# Antibody Fv interface with the chaperone IbpA

Target, the HSP20 family chaperone IbpA from Bacillaceae: MGSKKEPNEFEKWLEILLADPFTDYLDETIFRVDVFETEEHYIIEANLPLCTVNQIKVKCHNNTAIIQAYEQNNDYKERSVQLPFTLTDRDVRAYFENDILEVRISKDTIDKCKENVRNIRVSHEGY

Starting Fv: VH: EVQLLESGGGLVQPGGSLRLSCAASGFTLSSYHMAWVRQAPGKGLEWVSLLIGGSSKTYYADSVKGRFTISRDNSKNTLFLQMNRLRVEDTAVYFCVRGPEYYTREFGLWGRGTLVTVSS VL: DIQMTQSPSTLSASVGDRVTMTCRASQTIFIFLAWYQQKPGKAPKLLIYQASTLQSGIPSRFSGSGSGTEFTLTISSLQPDDVATYYCQQTLLYYTFGLGTKVEIK

Folding the sequences together gives this model.
Amino acid sequence: MGSKKEPNEFEKWLEILLADPFTDYLDETIFRVDVFETEEHYIIEANLPLCTVNQIKVKCHNNTAIIQAYEQNNDYKERSVQLPFTLTDRDVRAYFENDILEVRISKDTIDKCKENVRNIRVSHEGY
Amino acid sequence: EVQLLESGGGLVQPGGSLRLSCAASGFTLSSYHMAWVRQAPGKGLEWVSLLIGGSSKTYYADSVKGRFTISRDNSKNTLFLQMNRLRVEDTAVYFCVRGPEYYTREFGLWGRGTLVTVSS
Amino acid sequence: DIQMTQSPSTLSASVGDRVTMTCRASQTIFIFLAWYQQKPGKAPKLLIYQASTLQSGIPSRFSGSGSGTEFTLTISSLQPDDVATYYCQQTLLYYTFGLGTKVEIK
């Protein structure tokens, strides 16, 4: 018998995101994206089987994480994930391994001067 | 040049039908959410209908459900609103709008509107 | 089925005044709120999106703030060109508008 916890703000937003039929369209026509949380992070995963690490750009602007894939066949693909909170004072790291990009967003916030747009270096996981 | 141009408005009797058209130029209409928003004389904005980009999925405000049909013709890059069983309360300027951009959720592009008057 | 309530319905102020209007959602919409300006006989114009991000080409005297259920639009120094009706819109699911705030010069 499991206890039922009221969903937090992120869980409420995620339910709405998953109900949006445009999400299915983008997953089918651009590239697949999954969004979830861990104890310390919010996670965006993108399935990019036609890319190497140097062909992926990750940018943050306000509440939006932007994933740009510059495929070797000269195709350009882009997905944006609009989060229910700003990213400008959160640590964001990006890792690519086994065809999966993982954008890792810290749940902790820091009061700091912020840049308008941040470019996030994409590295191999495990370092 | 990115534009939306509505046509097909006019005077119609209650219970009648009218078909609005919205010609899109400068972008591929089927790649965006497209919507109709109306404004009755002296009143605020009311969302009417939404056609989901890349699909045939549609949504309607309760006030028009069952009477209005949103559709598109990709070969003509044109959005339509078929309005049946019109009522006096449907009198409004009807705006064609390009819905949320790929990574935004606001209406950044509006047509100039077409007036529909439902009167006996 | 998110309802948007705007206040006040009408606002009168002098040129140069700081003007503030509010928008309330019936449930959380996080930061997914847009503000539009509409002048008579014209289509609405987007001012602010994602609650606080200024649209390109909009004067910096316009600013937006808020999250969750309470949002504000501020004009730091009202100009004659700002006489208009202002609408908020939730952009989370479907696209519900508020009823508008009409701004007039006293």

The site on the target combined helical residues (including W13, I16, F22 and Y25), strand residues (including H61, T64 and Q82) and loops (D20, N62, N63 and L83 to T86). Binder residues are marked heavy or light, and numbering is sequential along each chain. All structures and binding outcomes were computed, not measured. Each mutant was built on the running best, initially the starting Fv, which could not be placed reliably on the target.

## CDR-L1 and CDR-H2

The light F32P mutant had lower predicted affinity than the running best. Neither had a dependable binding mode, so contacts could not explain the loss. Proline removed an aromatic ring and may also have constrained the loop.

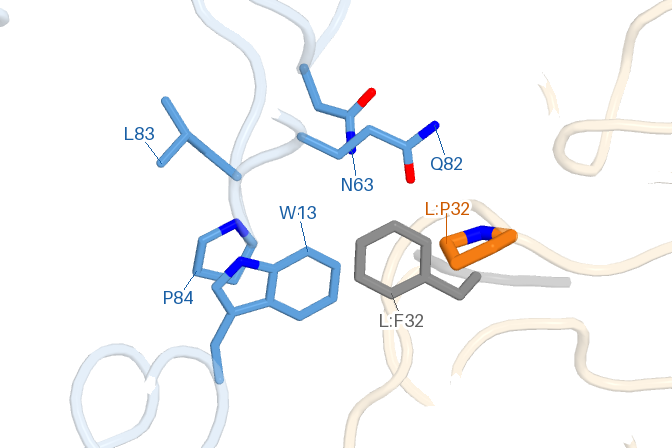
Light F32P with target W13, N63, Q82, L83 and P84, showing the old side chain in gray, the new one in orange and target residues in blue. Throughout, dashed lines are the polar contacts of just the one model drawn; the description keeps to bonds found in a majority of the models.

For this binder, light F30L hindered predicted binding. The placement remained uncertain, but since leucine is also hydrophobic, the size or flatness of the ring may have mattered.

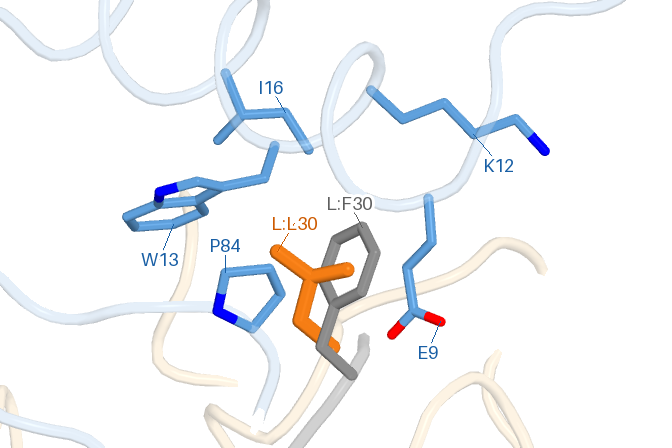
Light F30L with target E9, K12, W13, I16 and P84.

Against the running best, heavy I52L was predicted to give a poorer binder. The substitution only moved a side-chain branch in CDR-H2, and there were no trustworthy contacts to show why that hurt.

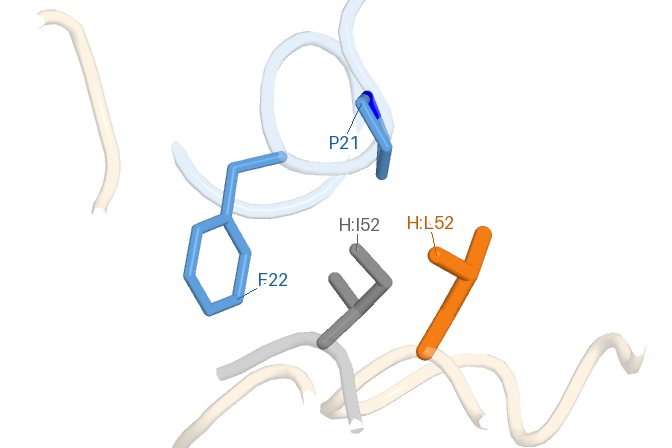
Heavy I52L with target P21 and F22.

Carrying heavy G54R, the modelled complex appeared less stable than the running best. Its geometry was again unsettled. A long, charged residue in place of glycine may have cost the loop useful flexibility.

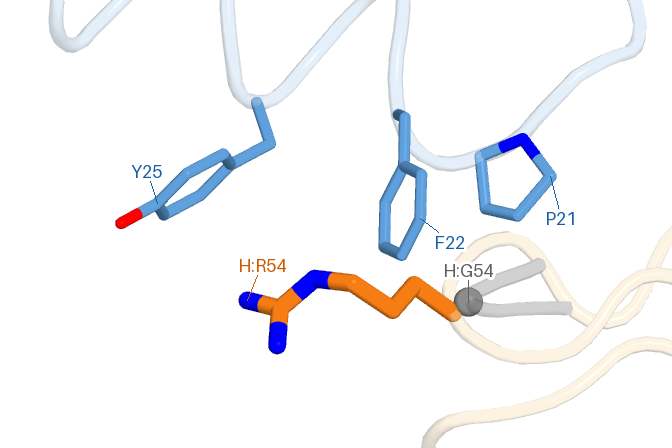
Heavy G54R with target P21, F22 and Y25, the old binder overlaid on the new pose.

Predicted affinity was also lower for heavy G53D. This put a negative charge at the neighbouring glycine position, but without a reliable placement the cause stayed open.

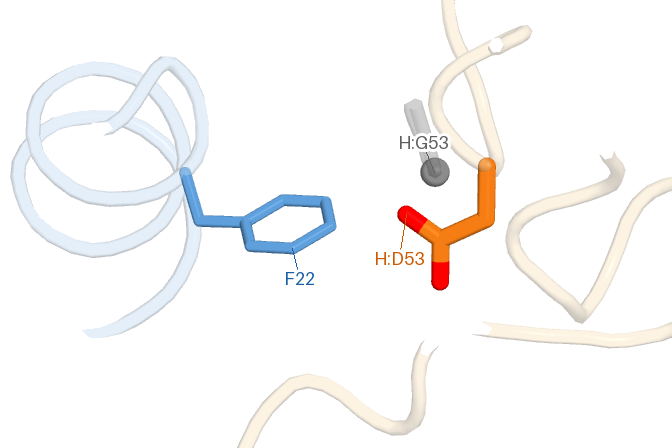
Heavy G53D with target F22.

Light F32S hindered modelled binding, and the binding mode remained undefined. Serine lacks proline's backbone restriction, so loss of the aromatic ring was the simplest inference covering both mutants at this position. The starting Fv remained the running best.

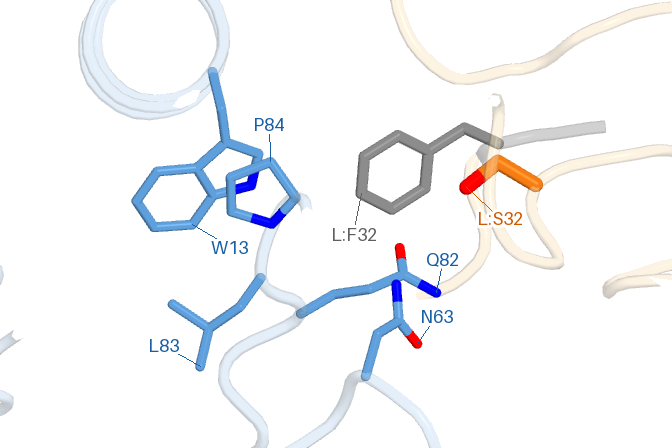
Light F32S with target W13, N63, Q82, L83 and P84.

## CDR-L2

Against the running best, light Q50A was predicted to make a far better binder, and it was carried forward. The Fv now took a defined position, with light A50 just grazing target N62 and N63. Since alanine contributed so little contact, the likely benefit was removal of a glutamine that had crowded this target loop.

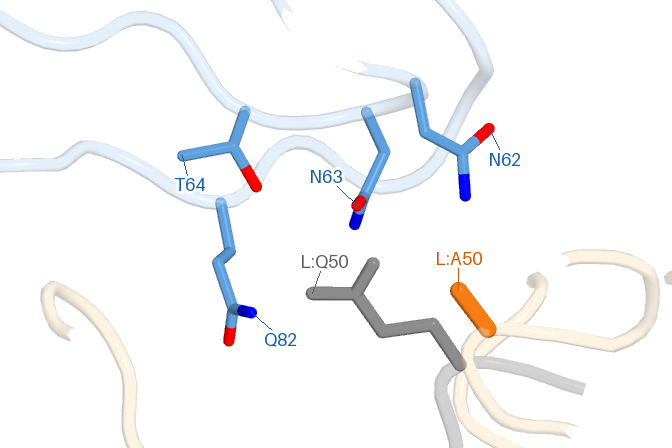
Light Q50A with target N62, N63, T64 and Q82.

## CDR-H3

With heavy P100L, the computed complex appeared more stable than the running best, and the substitution was kept. Neither proline nor leucine made lasting contact with the target. Elsewhere, heavy Y103 settled against target H61 and hydrogen-bonded to its backbone, while heavy L50 replaced heavy H33 against target F22. Removing proline may have let CDR-H3 adopt a better-fitting shape.

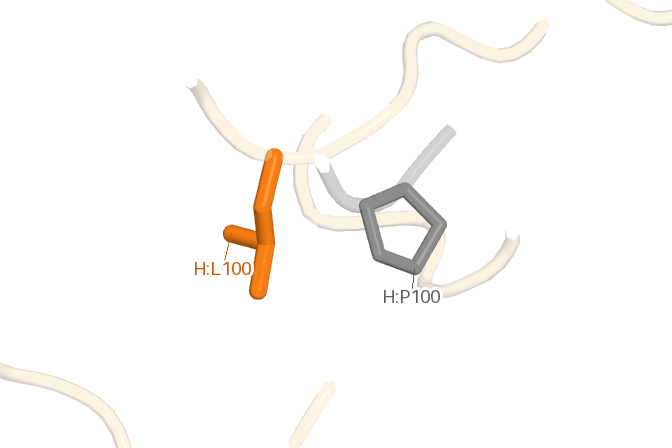
Heavy P100L, the old binder overlaid on the new pose, with no target residue near enough to draw.

The heavy R105T mutant's expected affinity fell below that of the running best, and it was dropped. Arginine had formed a salt bridge with target D20 and lain against target F22, whereas the short, neutral threonine held no steady contact. The Fv shifted, exchanging partners around target F22, and heavy Y102 left target I66. The charge pair had probably helped fix the orientation.

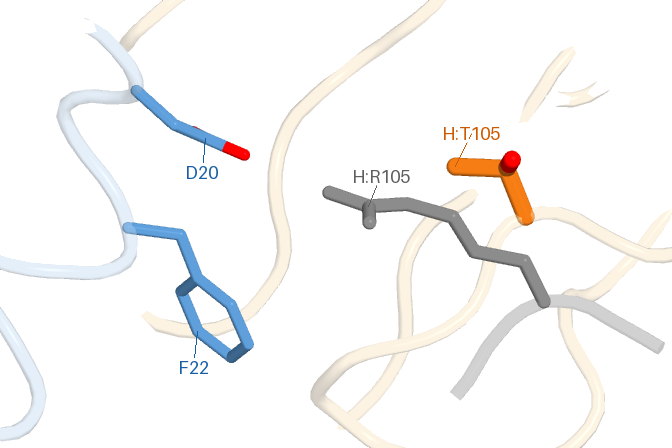
Heavy R105T with target D20 and F22.

## CDR-H2 and the light-chain loops at the helices

For this binder, heavy S55V/S56D helped predicted binding and became the running best. Heavy V55 gave up serine's hydrogen bond to target Y25 but still rested against that residue. Heavy S56 had only brushed the same tyrosine, and aspartate made no persistent contact. Heavy E106 also gained a hydrogen bond to target Q82. Valine may have suited the aromatic surface better, although neither substitution was tested alone.

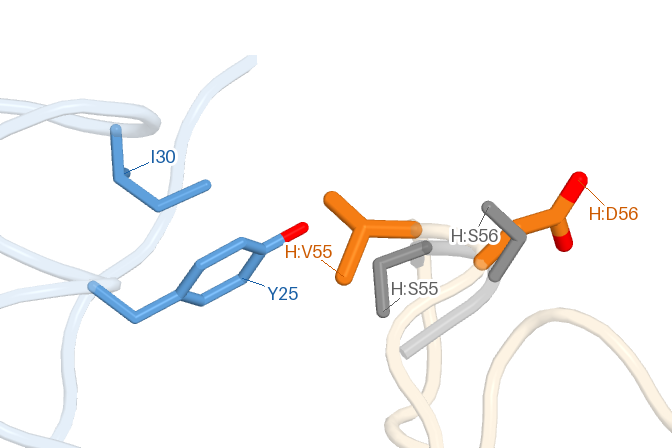
Heavy S55V/S56D with target Y25 and I30.

Heavy Y59L/light I31V was predicted to bind more poorly than the running best and was discarded. Heavy L59 kept tyrosine's contact with target F22 and added target P21. Light I31 had touched target N63, P84 and F85, but the shorter valine reached only N63. Hydrogen bonds from heavy Y103 to target N63 and from heavy E106 to target Q82 disappeared, as did contact between heavy T104 and target F22. Reduced reach at light 31 was a plausible cause, but could not be separated from the heavy-chain change.

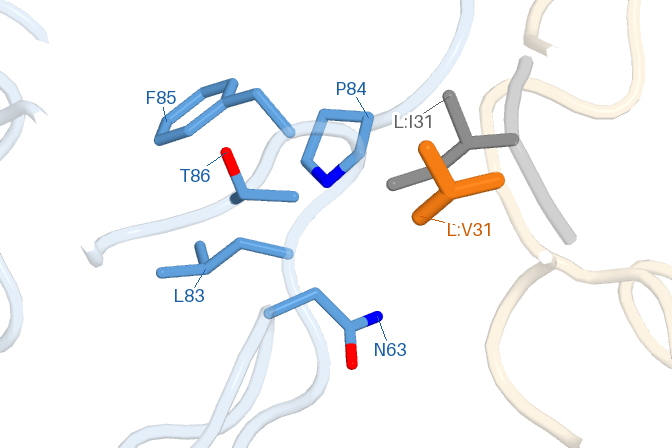
Light I31V with target N63, L83, P84, F85 and T86.

Carrying light L92F, the modelled complex appeared far less stable than the running best, so leucine stayed. In CDR-L3 it had leaned on target I16, and phenylalanine touched target W13 as well. However, the Fv moved: heavy L50 and Y59 left target F22, heavy H33 met it, and heavy K57 traded target Y25 for P21. The larger ring seemingly gained local contact at the expense of the overall fit.

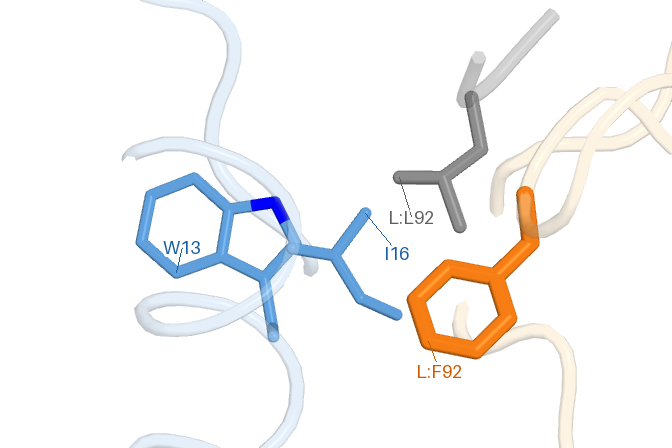
Light L92F with target W13 and I16.

The heavy I52A/Y59D mutant had higher predicted affinity than the running best and replaced it. Heavy A52 still touched target F22, whereas heavy D59 lost tyrosine's contact there and found no stable substitute. Heavy L50, T104 and R105 also left target F22, but heavy K57 gained it, and heavy V55 reached target I30. Smaller side chains may have let CDR-H2 sit better against the helix, though their separate contributions were unresolved.

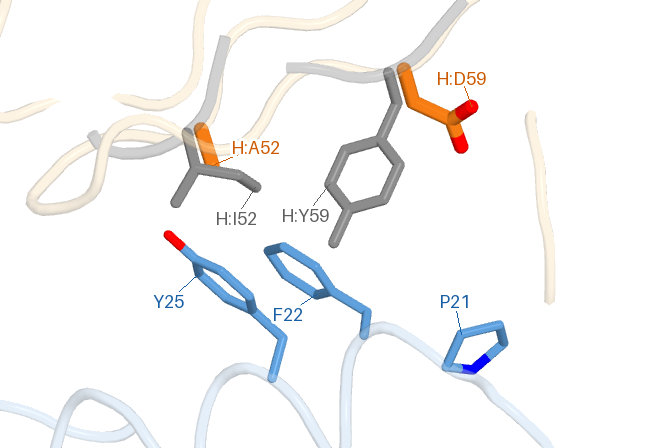
Heavy I52A/Y59D with target P21, F22 and Y25.

Heavy A52T/light F30Y greatly hindered predicted binding and was not kept. Heavy T52 lost alanine's contact with target F22. Light F30 had nestled among target E9, K12, W13, I16 and P84; tyrosine hydrogen-bonded to the side chain and backbone of target E9 but lost K12 and I16. The Fv shifted, taking heavy V55 off target I30 and heavy K57 off target F22 and Y25. Either new hydroxyl could have disturbed a largely nonpolar contact.

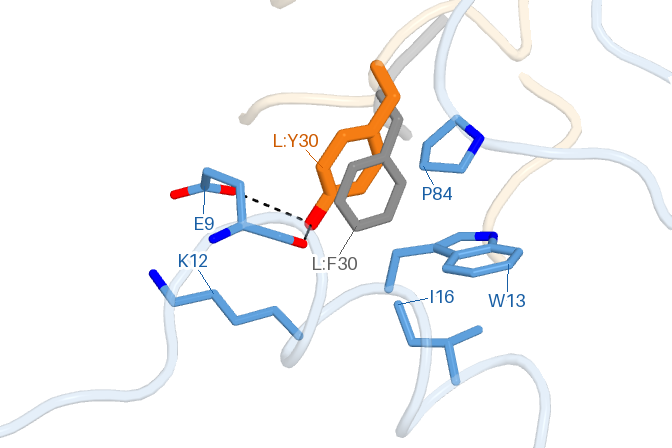
Light F30Y with target E9, K12, W13, I16 and P84.

## The whole interface

The best design combined heavy I52A/S55V/S56D/Y59D/P100L with light Q50A. It had a confidently modelled interface and was predicted to bind far better than the starting Fv.

Final Fv: VH: EVQLLESGGGLVQPGGSLRLSCAASGFTLSSYHMAWVRQAPGKGLEWVSLLAGGVDKTDYADSVKGRFTISRDNSKNTLFLQMNRLRVEDTAVYFCVRGLEYYTREFGLWGRGTLVTVSS VL: DIQMTQSPSTLSASVGDRVTMTCRASQTIFIFLAWYQQKPGKAPKLLIYAASTLQSGIPSRFSGSGSGTEFTLTISSLQPDDVATYYCQQTLLYYTFGLGTKVEIK

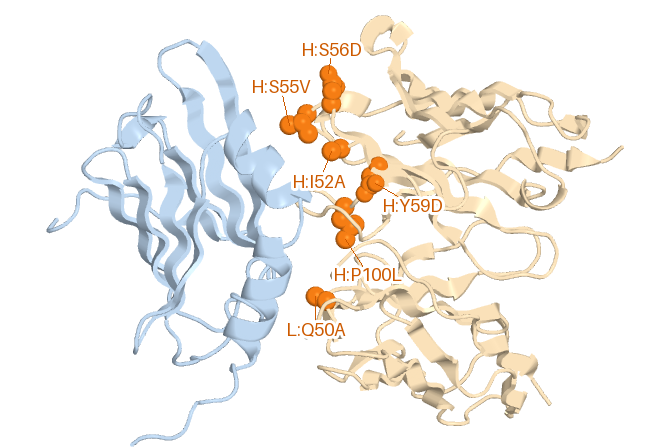
The final complex, with the target in pale blue, the binder in pale orange and side chains that differ from the start as orange spheres.

On the light chain, the predictions favored hydrophobic coverage of target W13, I16 and the P84 loop, supplied by phenylalanines at light 30 and 32, isoleucine at light 31 and leucine at light 92. They also favored a small residue at light 50, beside target N62, which light Y49 and T53 engaged.

On the heavy chain, the favored design paired heavy R105 with target D20 and heavy E106 with target Q82, while heavy Y103 hydrogen-bonded to target H61, N63 and T64. Leucine was preferred to proline at heavy 100. Compact, nonpolar heavy A52 and V55, together with heavy K57, covered target F22, Y25 and I30, although both substitutions arrived alongside an aspartate.

The predictions argued against removing the CDR-L1 rings, replacing the glycines at heavy 53 and 54 with charged residues, losing the salt bridge, enlarging light 92, or adding hydroxyls at heavy 52 and light 30 together. Extra local contacts did not pay when the rest of the Fv was displaced.